# An antibody against a DUF3343 protein

Our target was a DUF3343 domain-containing protein from *Candidatus* Faecivivens. Its site combined helical residues, a bit of strand, and a loop bearing tryptophan and histidine.

Target sequence: MQTLLTVKSITYAQKGQQFLEKYWIHSSVVPTPEMISKRGCSYALLVRGDADRAEKLLEQVGIQVLGKYPYPLRKGTDR

Starting antibody Fv: VH: QVQLQQPGAELVKPGASVKLSCKASGYTFTDYAMNWVKQRPGQGLEWIGNIFVRFRLTNYNEKFKRKATLTVDTSSSTAYMQLSSLTSDDSAVYYCVRADMDIKTLDYWGQGTLVTVSA VL: DIVMTQAAPSVSVTPGESVSISCRSSKSLLYSNGYNYLYWFLQRPGQSPQLLIYRASNRFSGVPDRFSGSGSGTAFTLRISRVEAEDVGVYYCLQGLELPFTFGAGTKLELK

Structure prediction before any mutation:
């Protein structure tokens, strides 16, 4: 199970990945897919496993999660 | 010196619950994770779950999700595991094990608590 | 769950000689950061396990240099050179890549 957690910048994505790794939550920094971004200029964390736990941790350290989407994206996930 | 102090033994009856303790000393308790591992006599090791102390974030092996509950008391630097609805299959040695979150090691083990479930 | 296999339930070695203990995983333990999340522990008779090797090849503090770990991906080896009486016990591998963390069944080292 994989989930995209969108964040406001590549810096937040990179810091978020390093923080989640500390807690054995594996993730990758990826460009936000165009299906859910008007321009693919933002970044997301592709989280394997428990994305709700990842979101909670990120917010506790001041990394705002802007969107949460199942991956692979489904038809109609273009918001 | 890092130390994880566990009681040596617990004798309990079937159907009861037991709360096992693990008193940590010699390090900053909130900077580490505490893992719990089961070892039945003559058998290997099973990971039960862990708790990341600072945010009290728990992870459970699905096999033990309805058996074990992990908590901590940061004021006493003590981790706890409660085992519920005990059966003979729960008779084992239970270890607490510290995990370093930066280098990702299960580095220091308690001496284990022998839990015996008998009528 | 990642299955960890230690094919040999025991090994026998003459003191002073070398032995290797194998561990295989059902899935690659090599993570994108370049680390293999494979660990080796020794449980001496009547004692709790102790960490020997972390991330496949790094000796933990205080572990003699005659212990070495190697391997990557799905196959890993613990080598013990100049085996001593204090090395007797059961050796376990552990994967720490994915939850639940899982152990191999153990390999007992005995002296001839």
């Amino acid at each position: 199970m994989q989930t995209l957690l969108t964040v406001k910048s590549i810096t937040y994505a990179q810091k978020g990945q390093q923080f989640l790794e500390k807690y054995w939550i594996h993730s990758s920094v990826v460009p936000t897919p165009e299906m859910i971004s008007k321009r693919g200029c933002s970044y997301a964390l592709l989280v394997r496993g428990d994305a709700d736990r990842a979101e909670k941790l990120l917010e506790q350290v001041g990394i705002q999660v802007l969107g949460k989407y199942p991956y692979p994206l489904r038809k109609g996930t273009d918001r | 010196q890092v130390q994880l102090q566990q009681p040596g033994a617990e004798l309990v009856k079937p159907g009861a619950s037991v709360k096992l303790s693990c008193k940590a000393s010699g390090y900053t308790f909130t900077d580490y994770a505490m893992n719990w591992v089961k070892q039945r006599p003559g058998q290997g090791l099973e990971w039960i779950g862990n708790i990341f102390v600072r945010f009290r974030l728990t992870n459970y092996n699905e096999k033990f999700k309805r058996k074990a509950t992990l908590t901590v008391d940061t004021s006493s630097s003590t981790a706890y595991m409660q085992l519920s609805s005990l059966t003979s299959d729960d008779s084992a040695v239970y270890y607490c094990v510290r995990a370093d979150m930066d280098i990702k090691t299960l580095d220091y083990w308690g001496q284990g608590t022998l839990v015996t479930v008998s009528a | 769950d990642i299955v960890m296999t230690q094919a040999a339930p025991s090994v026998s070695v003459t003191p002073g000689e070398s032995v290797s203990i194998s561990c295989r995983s059902s899935k690659s333990l090599l993570y994108s950061n370049g680390y293999n999340y494979l660990y080796w522990f020794l449980q001496r008779p009547g004692q709790s396990p102790q960490l020997l090797i972390y991330r496949a090849s790094n000796r933990f503090s205080g572990v003699p240099d005659r212990f070495s770990g190697s391997g990557s991906g799905t196959a890993f080896t613990l080598r013990i050179s100049r085996v001593e009486a204090e090395d007797v016990g059961v050796y376990y591998c552990l994967q720490g890549l994915e939850l639940p963390f899982t152990f191999g069944a153990g390999t007992k080292l005995e002296l001839k």

I will label antibody residues HC or LC, for heavy or light chain, numbered sequentially along each. Unlabelled residues belong to the target. Each variant was built on the best design so far, the incumbent. All structures and outcomes were computed, and none was confirmed by experiment.

## Around the target's Trp24

Variant 1 combined HC Phe52→Tyr, HC Asp102→Gly and LC Leu97→Tyr. The phenylalanine had rested against Tyr23 and Trp24, the aspartate had a salt bridge to Lys22, and the leucine had held His26 through packing and a backbone hydrogen bond. Predicted affinity fell sharply. No reliable pose emerged, so the lost charge pair was only one possible cause.

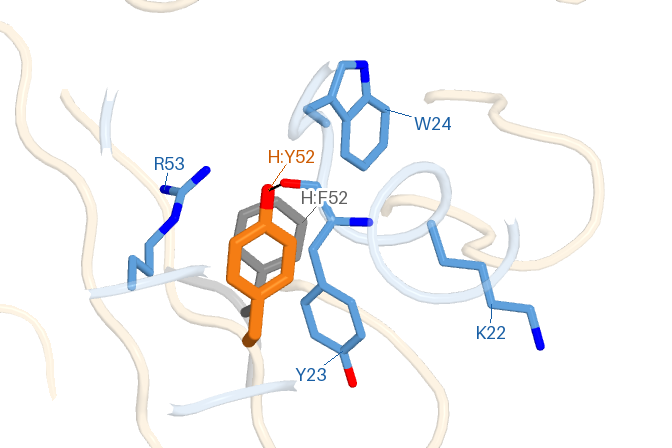
HC Phe52→Tyr is shown with target Lys22, Tyr23, Trp24 and Arg53, the old side chain gray, the new orange and the target blue. The close-ups each come from a single predicted structure, whose polar contacts are dashed; the text follows the consensus of the predictions, so the two can differ.

Variant 2 paired HC Ala99→Val, which sat against Trp24, with LC Asn58→Thr, which had no stable contact. The consequence was stronger predicted binding, and both were kept. Valine still met Trp24, now joined by LC Leu99, and HC Asn59 gained a hydrogen bond to Arg53, although some contacts with Glu21 and Ser27 disappeared. Valine may have filled the space beside the indole better, but it was not tested alone.

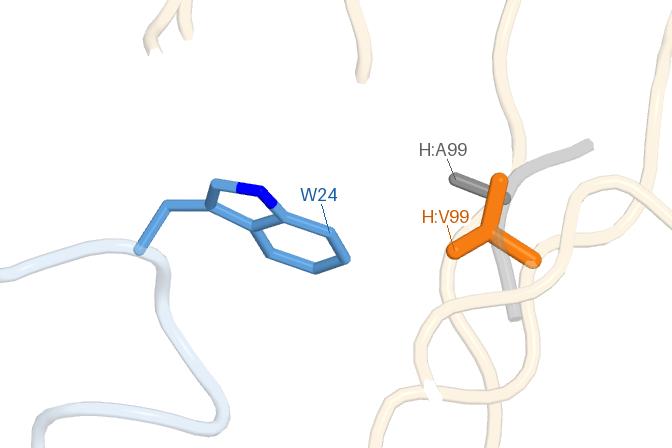
HC Ala99→Val is shown beside target Trp24.

Variant 3 made LC Tyr35→Asn and LC Pro100→Ser, where neither residue had consistently touched the target. The computed effect was favorable, and this became the incumbent. The new residues made no steady contact either, but HC Leu57 now reached Tyr23, suggesting an indirect adjustment of the fit.

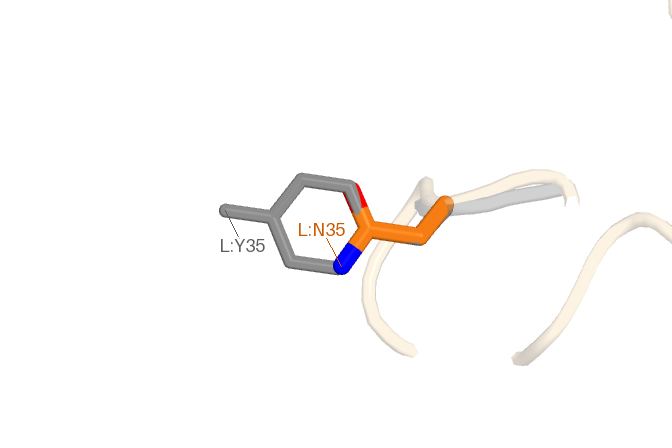
LC Tyr35→Asn is shown with no target residue near enough to draw.

## The Glu21 and Tyr23 patches

Variant 4 carried HC Lys104→Tyr and LC Tyr31→Ser. The lysine had hydrogen-bonded to the Glu21 backbone and lain against Trp24, while the tyrosine had both packed and hydrogen-bonded with Glu21 and His26. Against the incumbent, it was predicted to be far worse. The pose was uncertain, though serine was plausibly too short to replace the tyrosine.

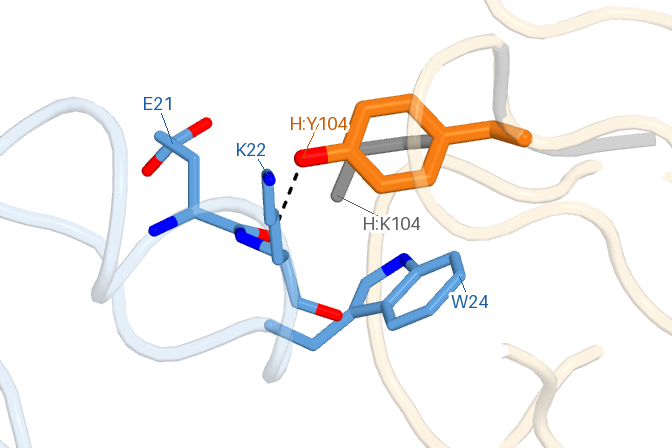
HC Lys104→Tyr is shown with target Glu21, Lys22 and Trp24.

Variant 5 introduced HC Phe52→Ile, HC Phe55→Asp and HC Lys104→Trp. HC Phe55 had nestled among Phe19, Tyr23, Leu57 and Gln60, and the other two had touched Trp24. Modelled affinity dropped steeply, leaving no dependable pose. Burying aspartate in that largely nonpolar patch may have contributed.

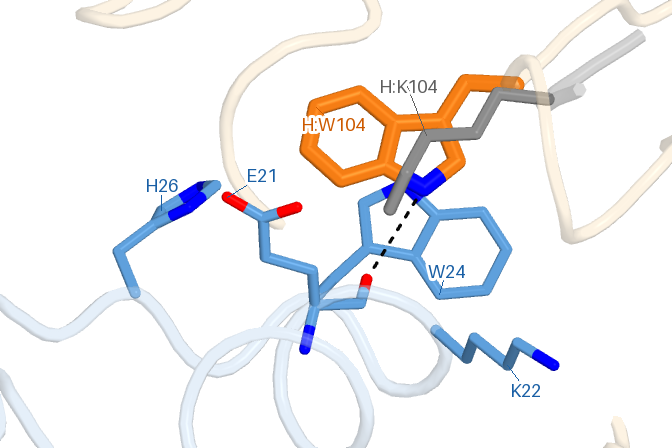
HC Lys104→Trp is shown with target Glu21, Lys22, Trp24 and His26.

Variant 6 brought HC Arg54→Pro, LC Tyr31→Arg and LC Phe101→Lys. The originals had, respectively, grazed Tyr23, gripped Glu21 and His26, and flanked Trp24. The result was much weaker predicted binding. No trustworthy pose remained, perhaps because two aromatic surfaces had become flexible, charged ones.

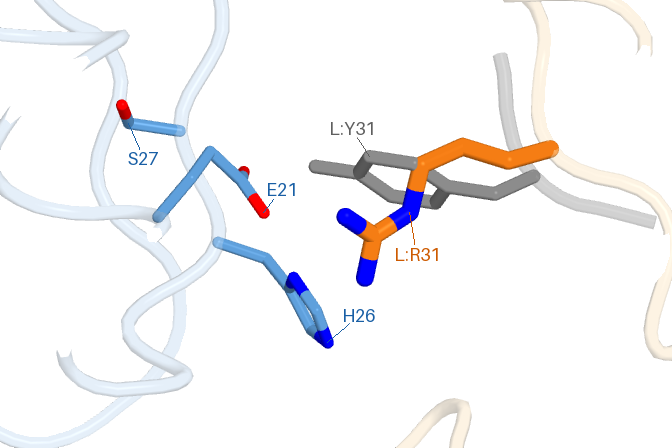
LC Tyr31→Arg, overlaid on the earlier pose, is shown with target Glu21, His26 and Ser27.

## The light chain near His26 and Arg48

Variant 7 joined HC Arg56→Val to LC Glu98→Val. The arginine had no regular partner, whereas the glutamate had a salt bridge to Arg48. The expected effect was about neutral, and the incumbent stayed. LC Val98 only brushed Trp24 and His26, and HC Leu57 left Tyr23. The salt bridge seemed dispensable, as can happen when water competes for the charges.

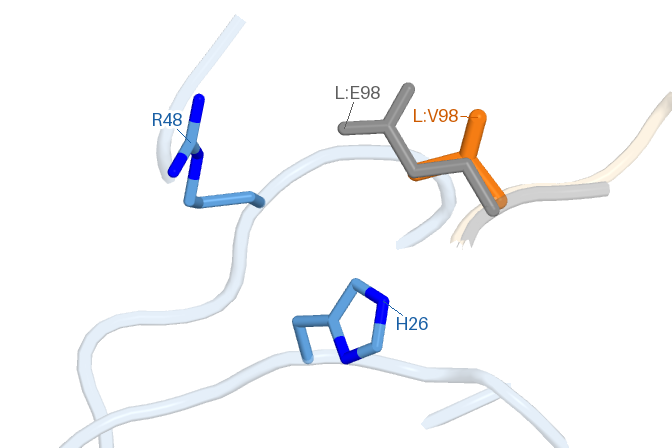
LC Glu98→Val is shown with target His26 and Arg48.

Variant 8 combined HC Leu57→Tyr, LC Tyr31→Ser and LC Gly96→Asp. The leucine had touched the target's Tyr23 and Leu57, the tyrosine had held Glu21 and His26, and the glycine backbone had hydrogen-bonded to Trp24. It was computed to be far worse than the incumbent. Crowding or lost hydrogen bonds could have been responsible, but no reliable pose showed which.

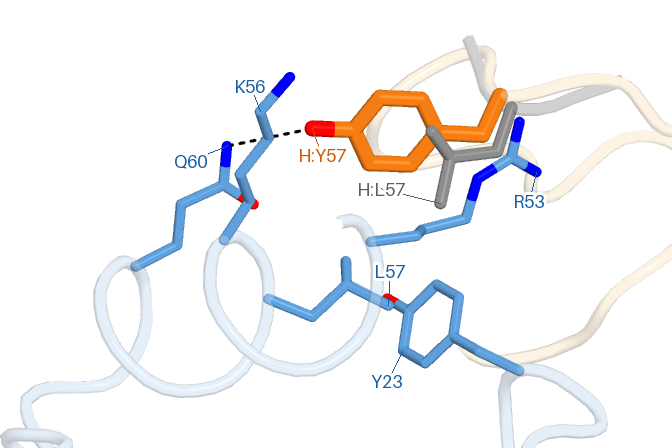
HC Leu57→Tyr is shown with target Tyr23, Arg53, Lys56, Leu57 and Gln60.

Variant 9 again removed the Arg48 partner through LC Glu98→Val, now with HC Met34→Ile at a position without steady contact. Predicted affinity was essentially unchanged, and neither was adopted here. Valine just skimmed His26, again suggesting that the salt bridge added little.

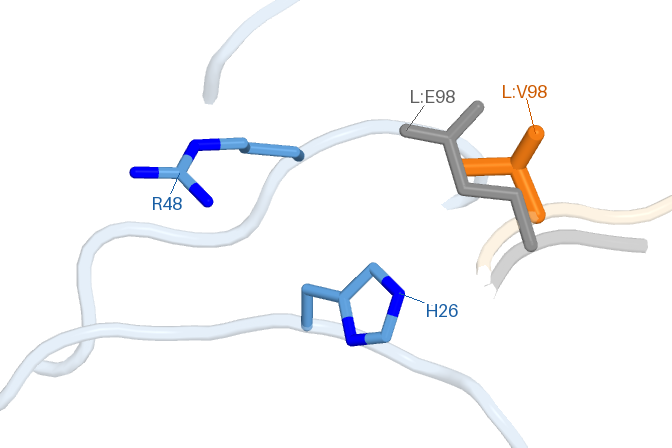
LC Glu98→Val is shown beside target His26 and Arg48.

## Both chains along Glu21 to His26

Variant 10 made HC Arg54→His, HC Met101→Asn and LC Tyr31→Phe. The arginine had grazed Tyr23, the methionine had covered Lys22 and Tyr23, and the tyrosine had engaged Glu21 and His26. The consequence was weaker modelled binding. Histidine made no lasting contact, asparagine hydrogen-bonded to the Lys22 backbone and met Trp24, and HC Lys104 gained a salt bridge to Glu21. Phenylalanine kept the packing but lost the hydrogen bonds, which may have helped outweigh those gains.

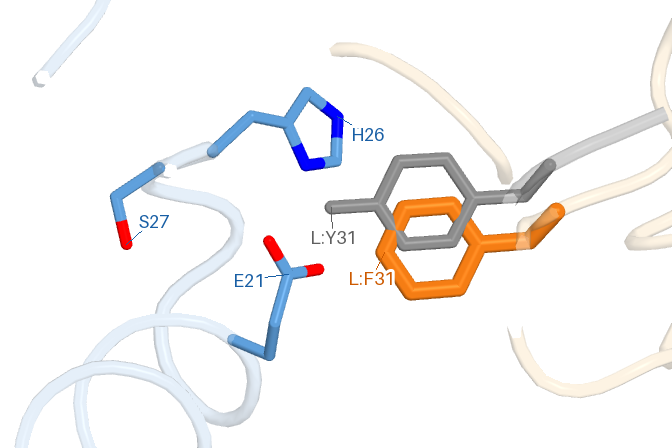
LC Tyr31→Phe is shown with target Glu21, His26 and Ser27.

Variant 11 carried HC Phe52→Ile, HC Thr58→Ser and HC Lys104→Ile. The threonine backbone had hydrogen-bonded to Arg53, and the others had bordered Trp24. The predicted effect was strongly unfavorable, with no settled pose. One possible reason was that isoleucine lacked the lysine's amine for bonding to the Glu21 backbone.

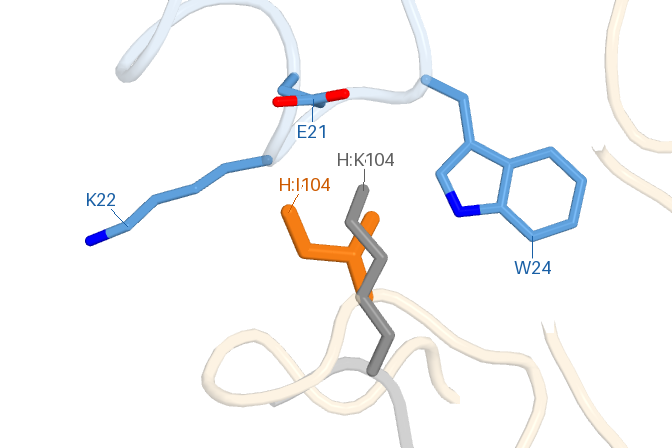
HC Lys104→Ile is shown with target Glu21, Lys22 and Trp24.

Variant 12 introduced HC Val53→Pro and LC Leu99→Pro. Only the leucine had a steady partner, Trp24. The prediction was worse than for the incumbent. LC Pro99 still met Trp24, and HC Lys104 gained a hydrogen bond to the Lys22 backbone, so the contacts did not explain the decline.

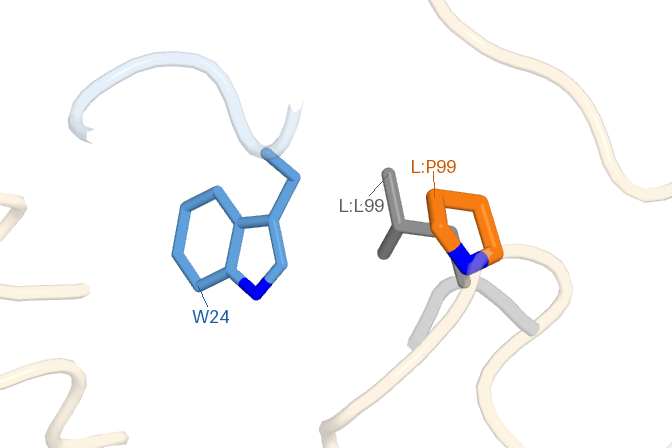
LC Leu99→Pro is shown beside target Trp24.

Variant 13 combined HC Met101→Ile, HC Lys104→Met and LC Tyr31→Pro, whose original residues had together covered Glu21 through Trp24, plus His26. Expected affinity decreased greatly, and the antibody could not be placed with confidence. None of the new side chains could donate a hydrogen bond, which may have left Glu21 unsatisfied.

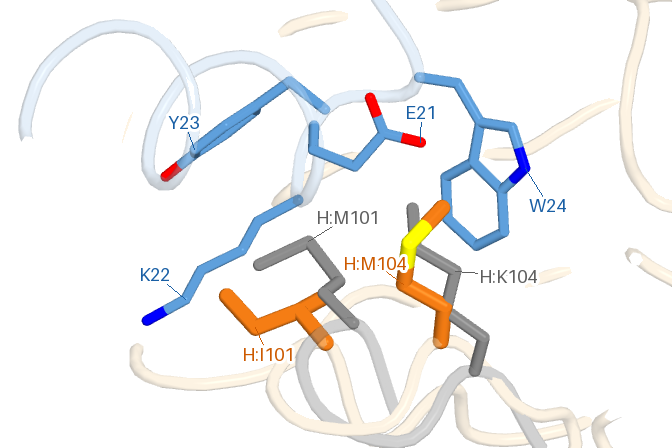
HC Met101→Ile and HC Lys104→Met are shown with target Glu21, Lys22, Tyr23 and Trp24.

Variant 14 repeated HC Val53→Pro and LC Leu99→Pro, the latter beside Trp24, and added LC Glu98→Thr at the Arg48 salt bridge. The result was weakened binding in the prediction. Threonine lightly touched His26, and the other contacts changed as in variant 12. I would suspect that one or both prolines constrained their loops unfavorably.

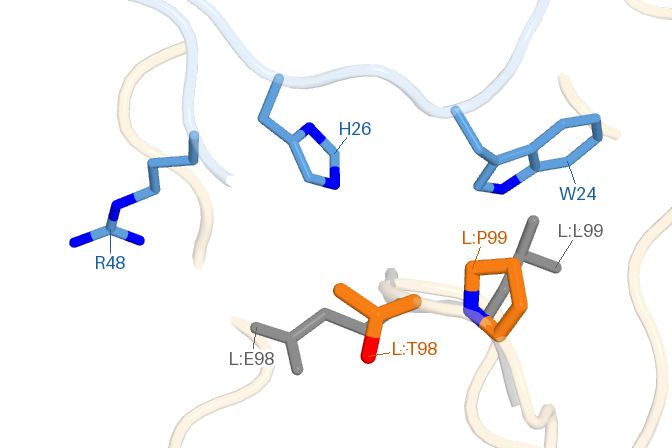
LC Leu99→Pro and LC Glu98→Thr are shown with target Trp24, His26 and Arg48.

Variant 15 brought together HC Met34→Ile, HC Ile103→Arg and LC Glu98→Val. Only the glutamate had a regular partner, Arg48. The computed effect was favorable, and all three entered the incumbent. Valine brushed Trp24 and His26, while the other two made no stable contact. Variant 9 had lacked only the arginine, which pointed to that mutation as the source of the gain in this background, although no contact explained it.

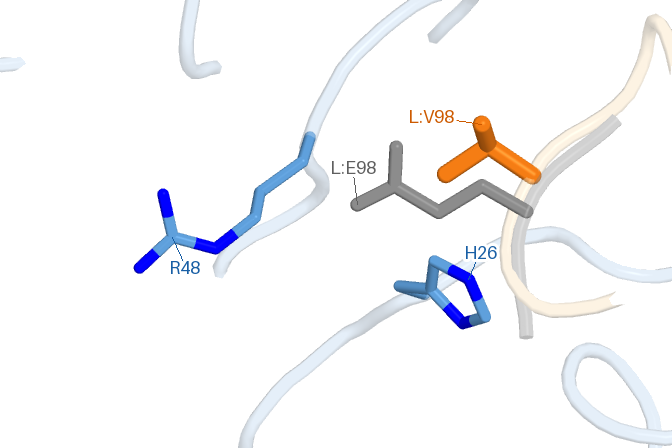
LC Glu98→Val is shown near target His26 and Arg48.

## Against the Trp24 and His26 rings

Variant 16 paired HC Phe52→Leu with LC Tyr31→Ile, replacing one ring against Tyr23 and Trp24 and another against Glu21 and His26. It was predicted to be far worse than the incumbent. No convincing pose formed, suggesting that hydrophobicity alone was insufficient at one or both positions.

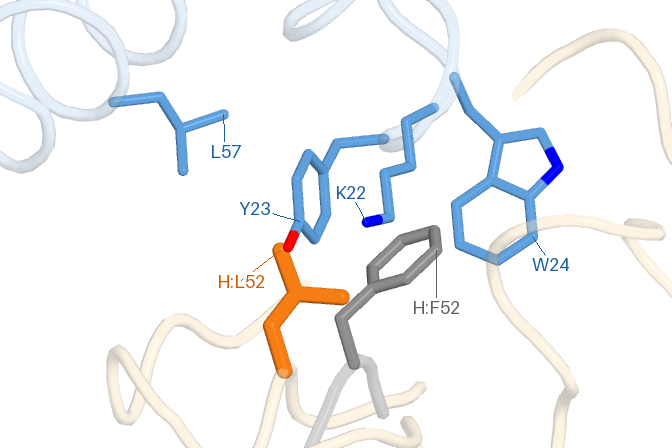
HC Phe52→Leu is shown with target Lys22, Tyr23, Trp24 and Leu57.

Variant 17 made LC Gly96→Tyr and LC Leu97→Ala, at residues whose backbones had hydrogen-bonded to Trp24 and His26, respectively. Modelled affinity fell greatly. Both bonds survived, and the tyrosine and HC Met101 now pressed against Trp24, while LC Leu99 lost it. The added ring may have crowded the pocket, but the contacts hardly explained so large a loss.

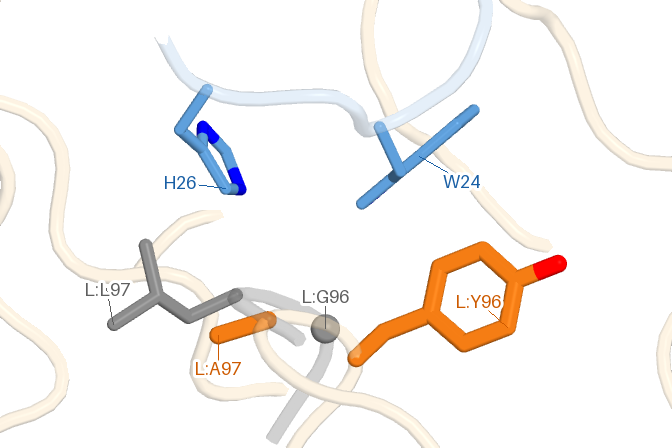
LC Leu97→Ala and LC Gly96→Tyr are shown with target Trp24 and His26.

Variant 18 carried HC Lys104→Trp and LC Tyr31→Arg, replacing two hydrogen-bond partners of Glu21. The consequence was far weaker predicted binding. The pose shifted, neither new residue held the target, and LC Leu99 let go of Trp24. The original pair had probably helped to orient the antibody.

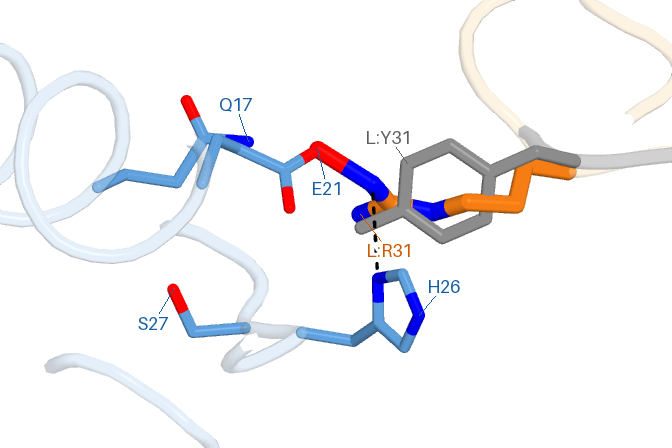
LC Tyr31→Arg is shown with target Gln17, Glu21, His26 and Ser27.

## The whole interface

The best design was variant 15, carrying HC Met34→Ile, HC Ala99→Val, HC Ile103→Arg, LC Tyr35→Asn, LC Asn58→Thr, LC Glu98→Val and LC Pro100→Ser. It was predicted to be far better than the start, with moderate confidence in its interface.

Its sequence: VH: QVQLQQPGAELVKPGASVKLSCKASGYTFTDYAINWVKQRPGQGLEWIGNIFVRFRLTNYNEKFKRKATLTVDTSSSTAYMQLSSLTSDDSAVYYCVRVDMDRKTLDYWGQGTLVTVSA VL: DIVMTQAAPSVSVTPGESVSISCRSSKSLLYSNGNNYLYWFLQRPGQSPQLLIYRASTRFSGVPDRFSGSGSGTAFTLRISRVEAEDVGVYYCLQGLVLSFTFGAGTKLELK

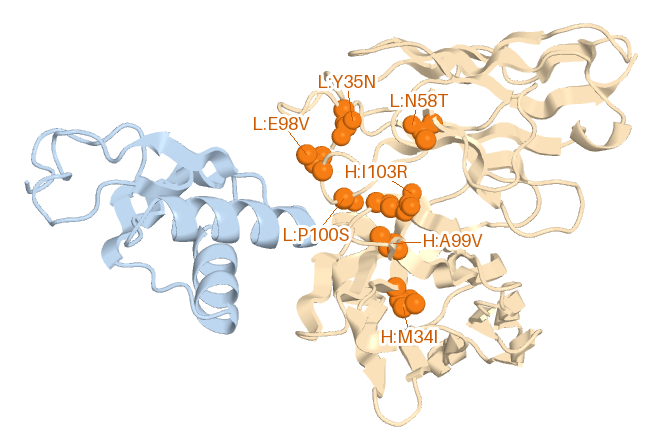
The final complex is shown with the target pale blue, the antibody pale orange and the mutated side chains as orange spheres.

So what did this target want? The predictions favored a snug, largely nonpolar enclosure for Trp24, built from HC Phe52, HC Val99, LC Leu99 and LC Phe101. They favored hydrophobic cover for Tyr23 and Leu57 from HC Phe55 and HC Leu57, with HC Met101 across Lys22 and Tyr23.

Around that core, the favored design offered polar partners: a ring with a hydroxyl at LC Tyr31 for Glu21 and His26, a long hydrogen-bond donor at HC Lys104 for the Glu21 backbone, and an acid at HC Asp102 for Lys22. HC Thr58 and HC Asn59 held Arg53, while the backbones of LC Gly96 and LC Leu97 held the target's loop.

Because mutations came in groups, individual blame remained uncertain. Still, the predictions disfavored every variant that replaced HC Phe52, HC Lys104 or LC Tyr31, enlarged LC Gly96, or put proline into a binding loop. They favored preserving that core, adding only modest bulk beside Trp24, and exploring nearby positions with little direct contact.